Mutating an antibody Fv against ribosomal protein uS19

The target is uS19, a protein of the small ribosomal subunit, from Brachyspira hyodysenteriae.

Target sequence: MSRSIKKGPFVDKNLFKKIQAGDNKHQIKTYSRASTIIPEMIGFTINVHNGKTFVAVYIQENMIGHKLGEFAPTRKFISHAGAAKVGKK

Starting Fv: VH: QVQLVQSGAEVKKPGSSVKVSCKASGGTFPYASFSWVRQAPGQGLEYLGYIGDLYGLARYNQKFKGRVTITADKSTSTAYMELSSLRSEDTAVYYCARSIHDVATGKSSNYWGQGTMVTVSS VL: DVVMTQSPLSLPVTLGQPASISCRSSQSLDGGNGENGLYWFQQRPGQSPRRLIYKGSTLDSGVPDRFSGSGSGTDFTLKISRVEAEDVGVYYCMQDYKSPRTFGQGTKLEIK

Modelled complex:
């Protein structure tokens, strides 16, 4: 069963409002590590909380479909490229 | 395979507006977008902006903010780019491009329209 | 805006020989996940651009493996291991690290 057909991606309501308002603000901050990166976010810098501090995440096209928290690790940089696979856990 | 078909060439006078269409096969996708890029004769590529499929929010190169409007019609899978207050410097081929991201595989696909020549002359 | 600078701007190459195109960005394109925001496009004479490489080094579907992309930070390279006649055209790097996306000025590859 394909997961891409199910529901639309999750985006935190407060984060979406900031994205929808455009780039009138220099710093978008969010605690929503579970929000999915969507095309409308490309070119934004989103500061994502990692449990201690906000990590600047520069949104690129190749990040679409990933969750913001994947780019704001809690301690050391940990590469997620090629680690997790598509499918159920 | 996605095909993008753009509207035909246009000749415009300075001060007028032009609206270029770009119809994509394959329907809408939650992780897809249309981008607009132009190329003046003998010159390189210049990015104008994009619009996402799911929410229809457009983002613009600030160089063109105020003159460029990008919209889409989800029911026809067609994007539009309108450029107002045309100048001779706006003479270019205008391309649409489509990026589609498959989150299940992690791959992306990138497709380009055939281009639309817009000539601005008095 | 992030400035993308290509060299050379004109690249005559003998058939079957390697070619190398450099692209430099005015700021780092590293995305923080081991991937970068650099893309390569090919524009054959009279045609629309075609994406060759995304994420700095990932080949697009249908692109021959004689093409490769490498580099990080601010310095990036597109290589063609053996140039073929169909490779004639203009090559552009592009960044999507910071809005707006910007392209290099292009490198025209010709067979000499």
């Amino acid at each position: 069963m394909s997961r891409s057909i199910k529901k639309g991606p999750f985006v935190d309501k407060n984060l979406f409002k900031k994205i929808q308002a455009g780039d009138n603000k220099h710093q978008i901050k969010t605690y929503s590590r579970a929000s999915t990166i969507i095309p409308e976010m490309i070119g934004f810098t989103i500061n994502v909380h990692n449990g201690k501090t906000f990590v600047a995440v520069y949104i690129q096209e190749n990040m679409i479909g990933h969750k913001l928290g994947e780019f704001a690790p809690t301690r050391k940089f940990i590469s997620h490229a090629g680690a997790a696979k598509v499918g159920k856990k | 395979q996605v095909q993008l078909v753009q509207s035909g060439a246009e000749v415009k006078k300075p001060g007028s507006s032009v609206k270029v269409s770009c119809k994509a096969s394959g329907g809408t996708f939650p992780y897809a977008s249309f981008s607009w890029v132009r190329q003046a004769p003998g010159q390189g590529l210049e990015y104008l902006g994009y619009i996402g499929d799911l929410y229809g929010l457009a983002r613009y190169n600030q160089k063109f903010k105020g003159r460029v409007t990008i919209t889409a019609d989800k029911s026809t899978s067609t994007a539009y780019m309108e450029l107002s207050s045309l100048r001779s410097e706006d003479t270019a081929v205008y391309y649409c491009a489509r990026s589609i991201h498959d989150v299940a595989t992690g791959k992306s696909s990138n497709y380009w329209g055939q281009g639309t020549m817009v000539t601005v002359s008095s | 805006d992030v400035v993308m600078t290509q060299s050379p701007l004109s690249l005559p190459v003998t058939l079957g020989q390697p070619a190398s195109i450099s692209c430099r960005s005015s700021q780092s394109l590293d995305g923080g996940n081991g991937e970068n925001g650099l893309y390569w496009f090919q524009q054959r004479p009279g045609q629309s651009p075609r994406r060759l490489i995304y994420k700095g080094s990932t080949l697009d579907s249908g692109v021959p493996d004689r093409f490769s992309g490498s580099g990080s930070g601010t310095d990036f390279t597109l290589k063609i291991s053996r140039v073929e006649a169909e490779d004639v055209g203009v090559y552009y790097c592009m960044q999507d690290y910071k809005s707006p996306r910007t392209f290099g000025q292009g490198t025209k590859l010709e067979i000499k």

All structures and binding outcomes here are computer predictions, not measurements. Binder residues carry the prefix HC (heavy chain) or LC (light chain), and unprefixed residues belong to the target. Numbering runs sequentially along each chain.

In the starting design, CDR-H2 covers a largely hydrophobic patch: HC L54 rests on P9, HC Y55 on F16, I38 and E40, and HC L57 on F16, Q20 and E40. HC Y50 hydrogen-bonds to the backbone of P39, E40 and I42, and HC R59 to that of I19. HC Y31, HC H101 and HC V103 gather around I64 and G65. The light chain meets the stretch from Y58 to N62, where E61 forms a salt bridge with LC R101 and lies near the like-charged LC D96. Each trial mutates the best design so far, called the incumbent.

Trial 1. HC G56I enlarges a glycine that grazes E40, and LC Y39A trims a tyrosine that grazes E61. The binder with these mutations should bind less avidly than the incumbent, which stays. No reliable pose emerges. A branched side chain may crowd CDR-H2, or the lost ring may have supported neighboring loops.

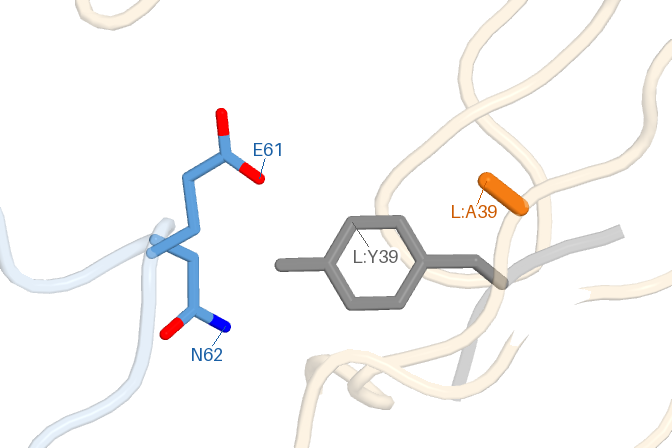
LC Y39A is shown near E61 and N62, with the old side chain gray, the new one orange and target residues blue. Each close-up shows one of several predicted models, with close polar atoms joined by dashes; some don't hold up in repeat predictions, and the text doesn't count them.

Trial 2. HC H101L replaces a histidine lying against I64. It comes with HC A104V, at a site without lasting target contact, and LC G37A, on the fringe of Q60. In this variant, predicted recognition of the target is far poorer, and nothing is kept. The binder cannot be placed confidently, so contacts do not reveal which mutation is responsible.

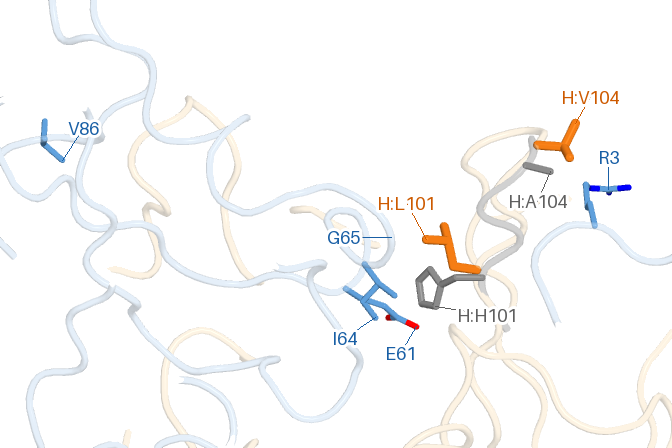
HC H101L and HC A104V are shown with R3, E61, I64, G65 and V86.

Trial 3. LC Y97L exchanges a CDR-L3 ring that rests on Y58 for an aliphatic side chain. Following this mutation, the modelled complex shows essentially unchanged binding, and the incumbent stays. The leucine leans on Q60 instead, suggesting that one modest contact can stand in for another here.

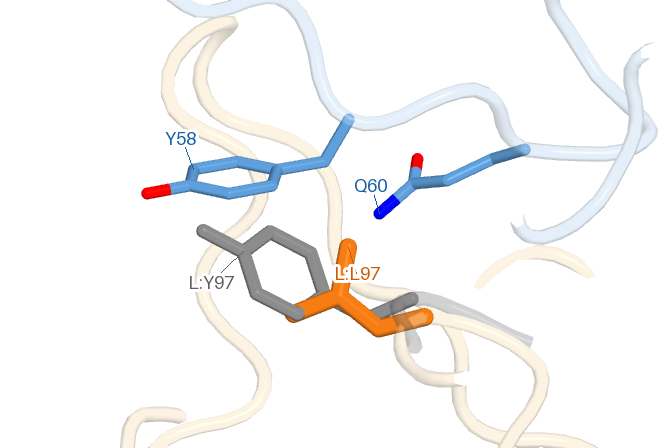
LC Y97L is shown beside Y58 and Q60.

Trial 4. HC L54T alters a contact with P9, HC Y55F removes the hydroxyl from the ring covering F16, I38 and E40, and LC Y39R replaces the tyrosine near E61. Predicted affinity, with the incumbent as reference, is roughly maintained, and the mutations are not adopted. The threonine only brushes P9 and E40, but the phenylalanine keeps the tyrosine's contacts and adds P9 and V11, while HC Y31 reaches P39. The arginine forms no salt bridge. Gains and losses may cancel.

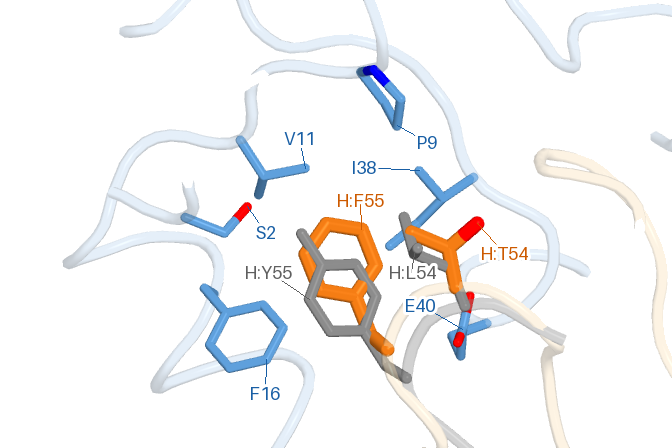
HC Y55F and HC L54T are shown with S2, P9, V11, F16, I38 and E40.

Trial 5. HC V103I enlarges the side chain on G65. In CDR-L1, LC N33F replaces a residue with no persistent contact, and LC E35N a glutamate that skims N62. With these mutations, the binder appears in the model to bind more tightly, and it becomes the incumbent. The isoleucine stays on G65, the phenylalanine meets F71, and the asparagine lies against N62 and hydrogen-bonds to it. New hydrophobic packing or removal of the charge could explain the gain, though neither is isolated.

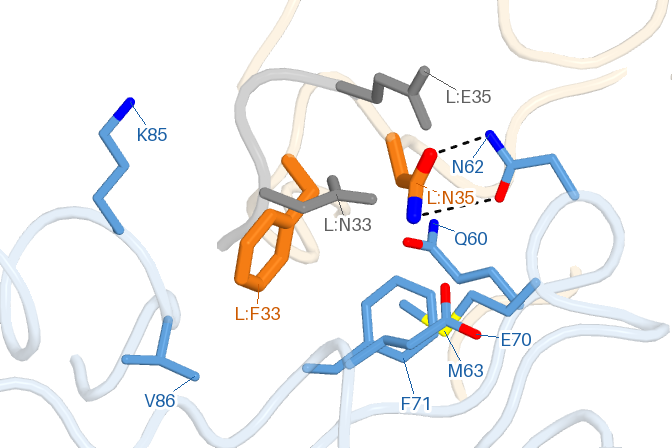
LC N33F and LC E35N are shown with Q60, N62, M63, E70, F71, K85 and V86.

Trial 6. LC G37H puts a ring where glycine only just reaches Q60. This binder should bind far less avidly than the incumbent, so glycine remains. There is no dependable pose to inspect. The position probably lacks room or needs glycine's backbone freedom, which would also fit the alanine variant in trial 2.

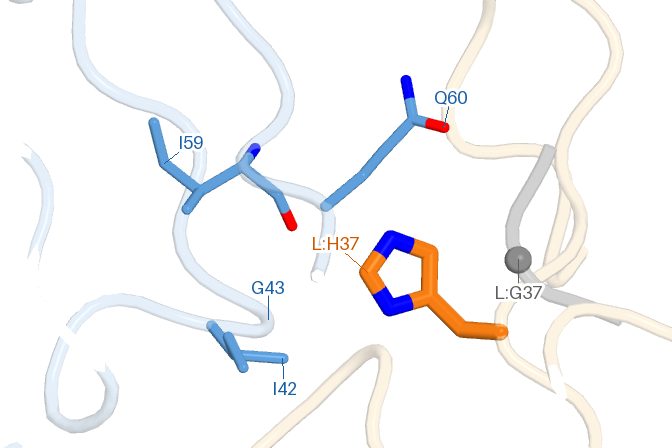
LC G37H is shown with I42, G43, I59 and Q60.

Trial 7. HC G52H enlarges a glycine at the edge of E40, while HC R59M replaces the arginine that bonds to the I19 backbone and lies on F44. Recognition of the target is predicted to be far poorer, and the pair is dropped. No trustworthy pose results. Crowding near E40 and the loss of a hydrogen-bond donor are both plausible causes.

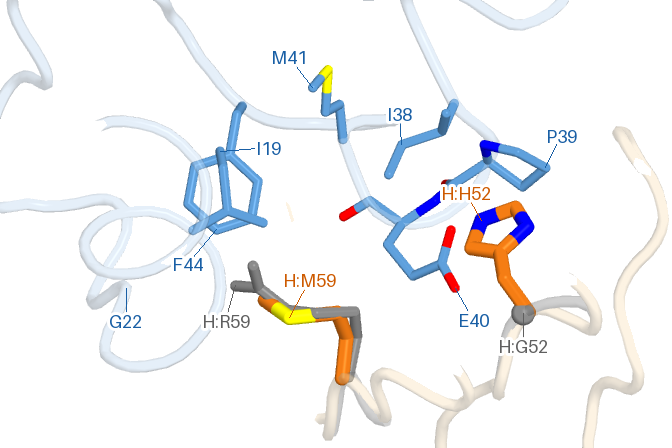
HC R59M and HC G52H, superposed on the earlier design's pose, are shown with I19, G22, I38, P39, E40, M41 and F44.

Trial 8. HC Y55L removes the ring that covers F16, I38 and E40 and, in this incumbent, bonds to the P9 backbone. LC K98Y replaces a lysine that brushes Y58. The modelled complex shows impaired binding, and the incumbent stands. The leucine keeps the packing partners but trades the P9 bond for a backbone bond to E40, and the new tyrosine reaches K89. Heavy-chain contacts form with S4 and I5, while HC L57 leaves F16 and LC S99 leaves G43. Peripheral gains apparently do not repay losses in the main site.

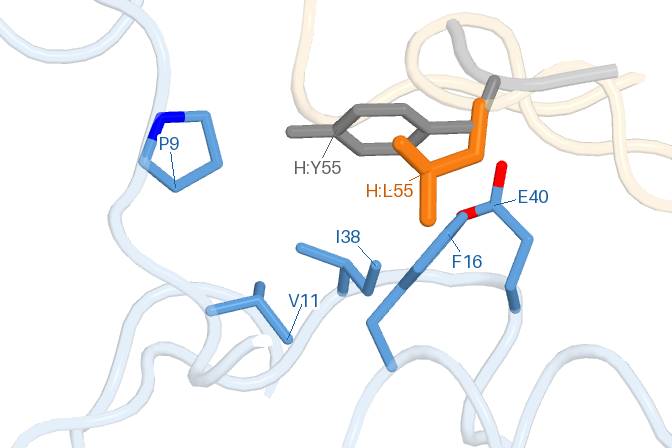
HC Y55L is shown with P9, V11, F16, I38 and E40.

Trial 9. HC A32K and HC G52R replace small residues in light contact with P39 and E40, respectively, and HC S108R replaces one without a stable contact. Predicted affinity decreases sharply relative to the incumbent, and all three are discarded. No pose is well defined. Although positive charge might complement E40, these long side chains probably do not fit.

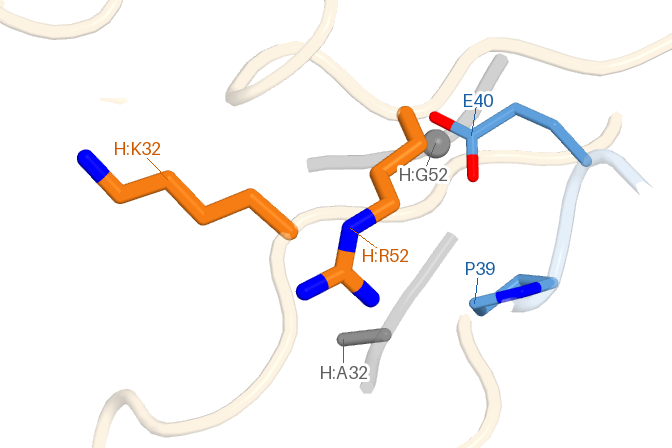
HC G52R and HC A32K, superposed on the earlier design's pose, are shown with P39 and E40.

Trial 10. HC G52K changes the glycine beside E40, HC S99D a serine that grazes E61, and LC N35S the asparagine bonded to N62. The modelled binder appears to bind far less tightly and is set aside. Its placement is uncertain. Histidine, arginine and lysine in place of HC G52 all accompany large losses, suggesting a steric limit, although none is tested alone. The aspartate may also repel E61.

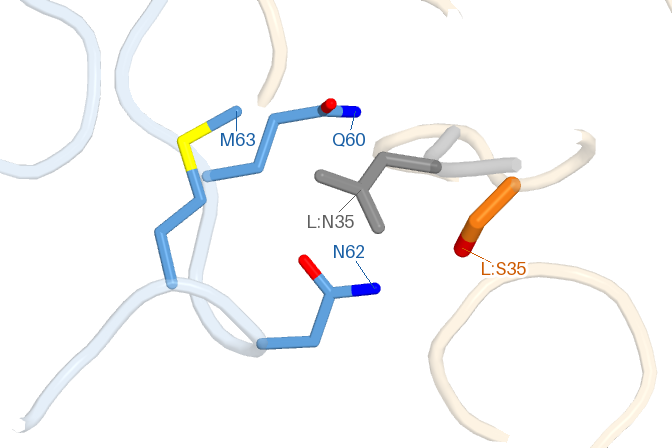
LC N35S, superposed on the earlier design's pose, is shown with Q60, N62 and M63.

Trial 11. HC Y55V shortens the residue spanning P9, F16, I38 and E40, and HC L57I reshapes the one against F16, I19, Q20 and E40. This binder should bind less avidly than the incumbent, which is retained. The valine loses I38 and the P9 bond, and the isoleucine loses F16 and I19. Side chains that branch close to the backbone seem to cover this patch less fully.

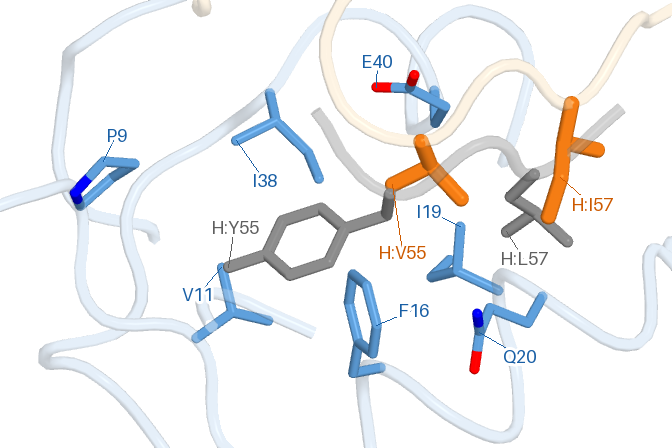
HC Y55V and HC L57I are shown with P9, V11, F16, I19, Q20, I38 and E40.

Trial 12. HC I103V restores the starting residue over G65, and LC S99W enlarges a serine resting on G43. Predicted recognition is better, and this variant becomes the incumbent. The valine holds G65, while the tryptophan covers G43 and bonds through its own backbone to Y58. HC R59 shifts its hydrogen bonding from the I19 backbone to that of I42 and G43. HC L57 loses I19, and LC N35 loses its bond to N62. Closer seating against the strands bearing G43 and Y58 may explain the gain, but the two mutations are not tested separately.

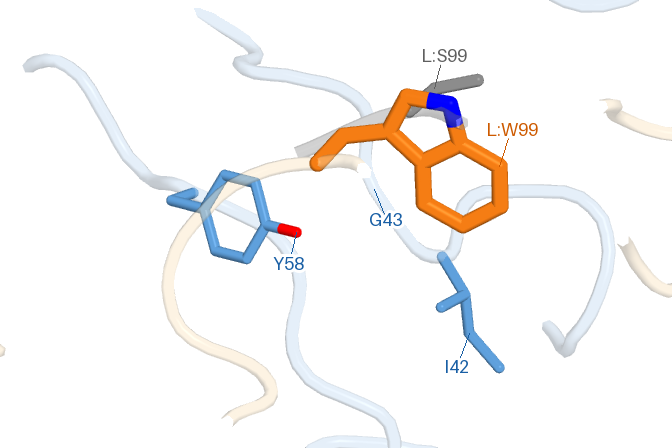
LC S99W is shown with I42, G43 and Y58.

Trial 13. HC H101L removes a histidine that now hydrogen-bonds to E61 and lies against both E61 and I64. LC K98R changes the lysine near Y58. The computed complex shows impaired binding, and neither mutation is kept. The leucine retains only I64, HC V103 leaves G65, and LC R101 loses its packing against E61. The new arginine gains packing and a backbone bond with Y58, and LC Y39 bonds to E61. These additions may not make up for a histidine that serves both polar and nonpolar neighbors.

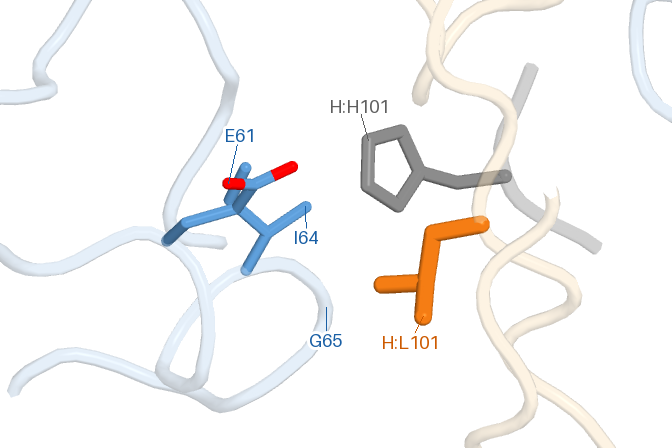
HC H101L is shown with E61, I64 and G65.

Trial 14. HC Y31I replaces the CDR-H1 ring that bridges P9, T36 and I64. Expected affinity decreases relative to the incumbent, so tyrosine stays. The isoleucine touches P9 and P39 instead. HC S33 gains P39 and HC L54 gains I38, but HC Y50 loses its bond to E40, HC H101 its bond to E61, and HC V103 its contact with G65. The ring's reach probably helps align several loops at once.

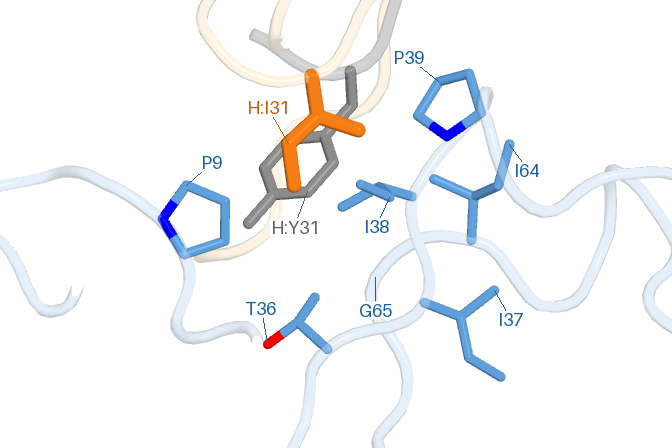
HC Y31I is shown with P9, T36, I37, I38, P39, I64 and G65.

Trial 15. LC F33R puts a charged side chain in place of the ring on F71 and P73. In the model, the binder appears to bind about as tightly, and the incumbent remains. The arginine keeps F71 but not P73. Its aliphatic stem and flat guanidinium group can both lie against an aromatic ring, which may explain the tolerance.

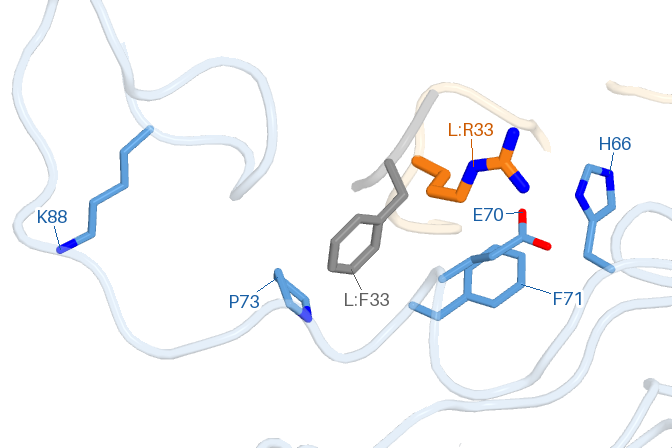
LC F33R is shown with H66, E70, F71, P73 and K88.

Trial 16. HC Y55L replaces the ring on F16, I38 and E40, HC H101L the histidine on E61 and I64, and LC K98Q the lysine skimming Y58. This binder should bind less avidly than the incumbent and is not carried forward. HC L55 preserves the tyrosine's contacts, LC Q98 makes a backbone bond to Y58, and HC L54 gains I38. However, HC L101 loses E61 and HC V103 loses G65. The echo of trial 13 points toward the histidine without isolating it.

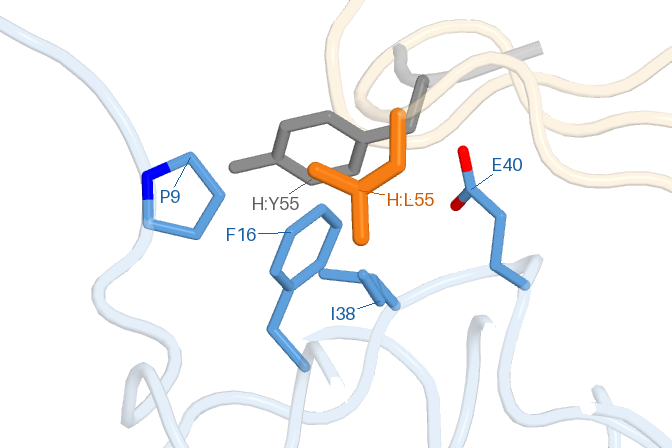
HC Y55L is shown with P9, F16, I38 and E40.

Trial 17. LC N35G removes a side chain resting on N62. Recognition of the target is predicted to be better, and the variant becomes the incumbent. The glycine only grazes Q60 and N62, and HC R59 loses its bond to I42, so the contact changes do not explain the gain. Glycine may let CDR-L1 settle with less strain.

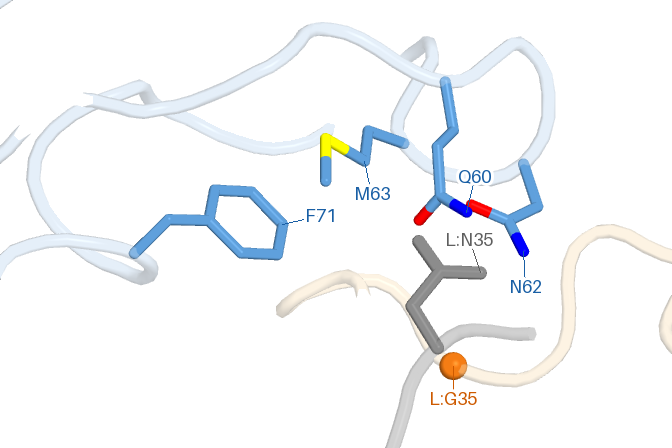
LC N35G is shown with Q60, N62, M63 and F71.

This last incumbent is the best design overall and is predicted to bind far better than the start. Its net mutations are LC N33F, LC E35G and LC S99W.

Final Fv: VH: QVQLVQSGAEVKKPGSSVKVSCKASGGTFPYASFSWVRQAPGQGLEYLGYIGDLYGLARYNQKFKGRVTITADKSTSTAYMELSSLRSEDTAVYYCARSIHDVATGKSSNYWGQGTMVTVSS VL: DVVMTQSPLSLPVTLGQPASISCRSSQSLDGGFGGNGLYWFQQRPGQSPRRLIYKGSTLDSGVPDRFSGSGSGTDFTLKISRVEAEDVGVYYCMQDYKWPRTFGQGTKLEIK

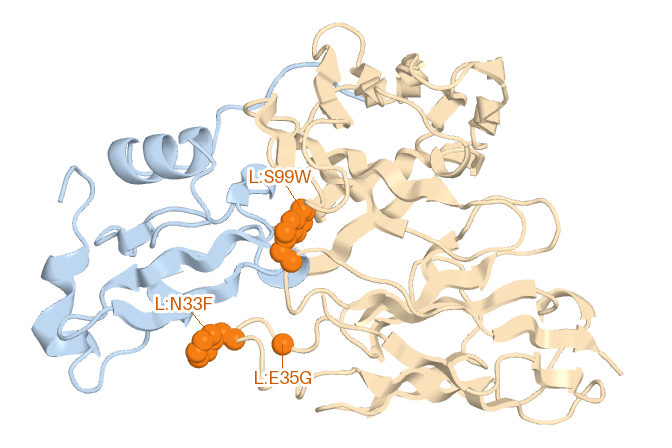
The whole final complex is shown with the target pale blue, the binder pale orange and the side chains that differ from the start as orange spheres.

Against this target, the predictions favor broad hydrophobic cover of P9, F16, I38 and I64, supplied by HC Y31, an aromatic ring at HC 55 and leucine at HC 57. HC Y50 and HC R59 add hydrogen bonds to the target backbone. The acidic residues take polar partners: E40 bonds to the CDR-H2 backbone, and E61 to HC S99, HC H101 and LC R101.

On the light chain, the predictions favor phenylalanine or arginine at LC 33 against F71, tryptophan at LC 99 against G43 and Y58, and glycine at LC 35, whose neighbors bond to N62 through their backbones. LC 97 accepts either tyrosine or leucine. The predictions disfavor bulk at LC G37 and isoleucine at HC 31. On the less direct evidence of combined mutations, they also disfavor enlarging HC G52 or HC G56 and replacing HC Y55 or HC H101 with aliphatic residues.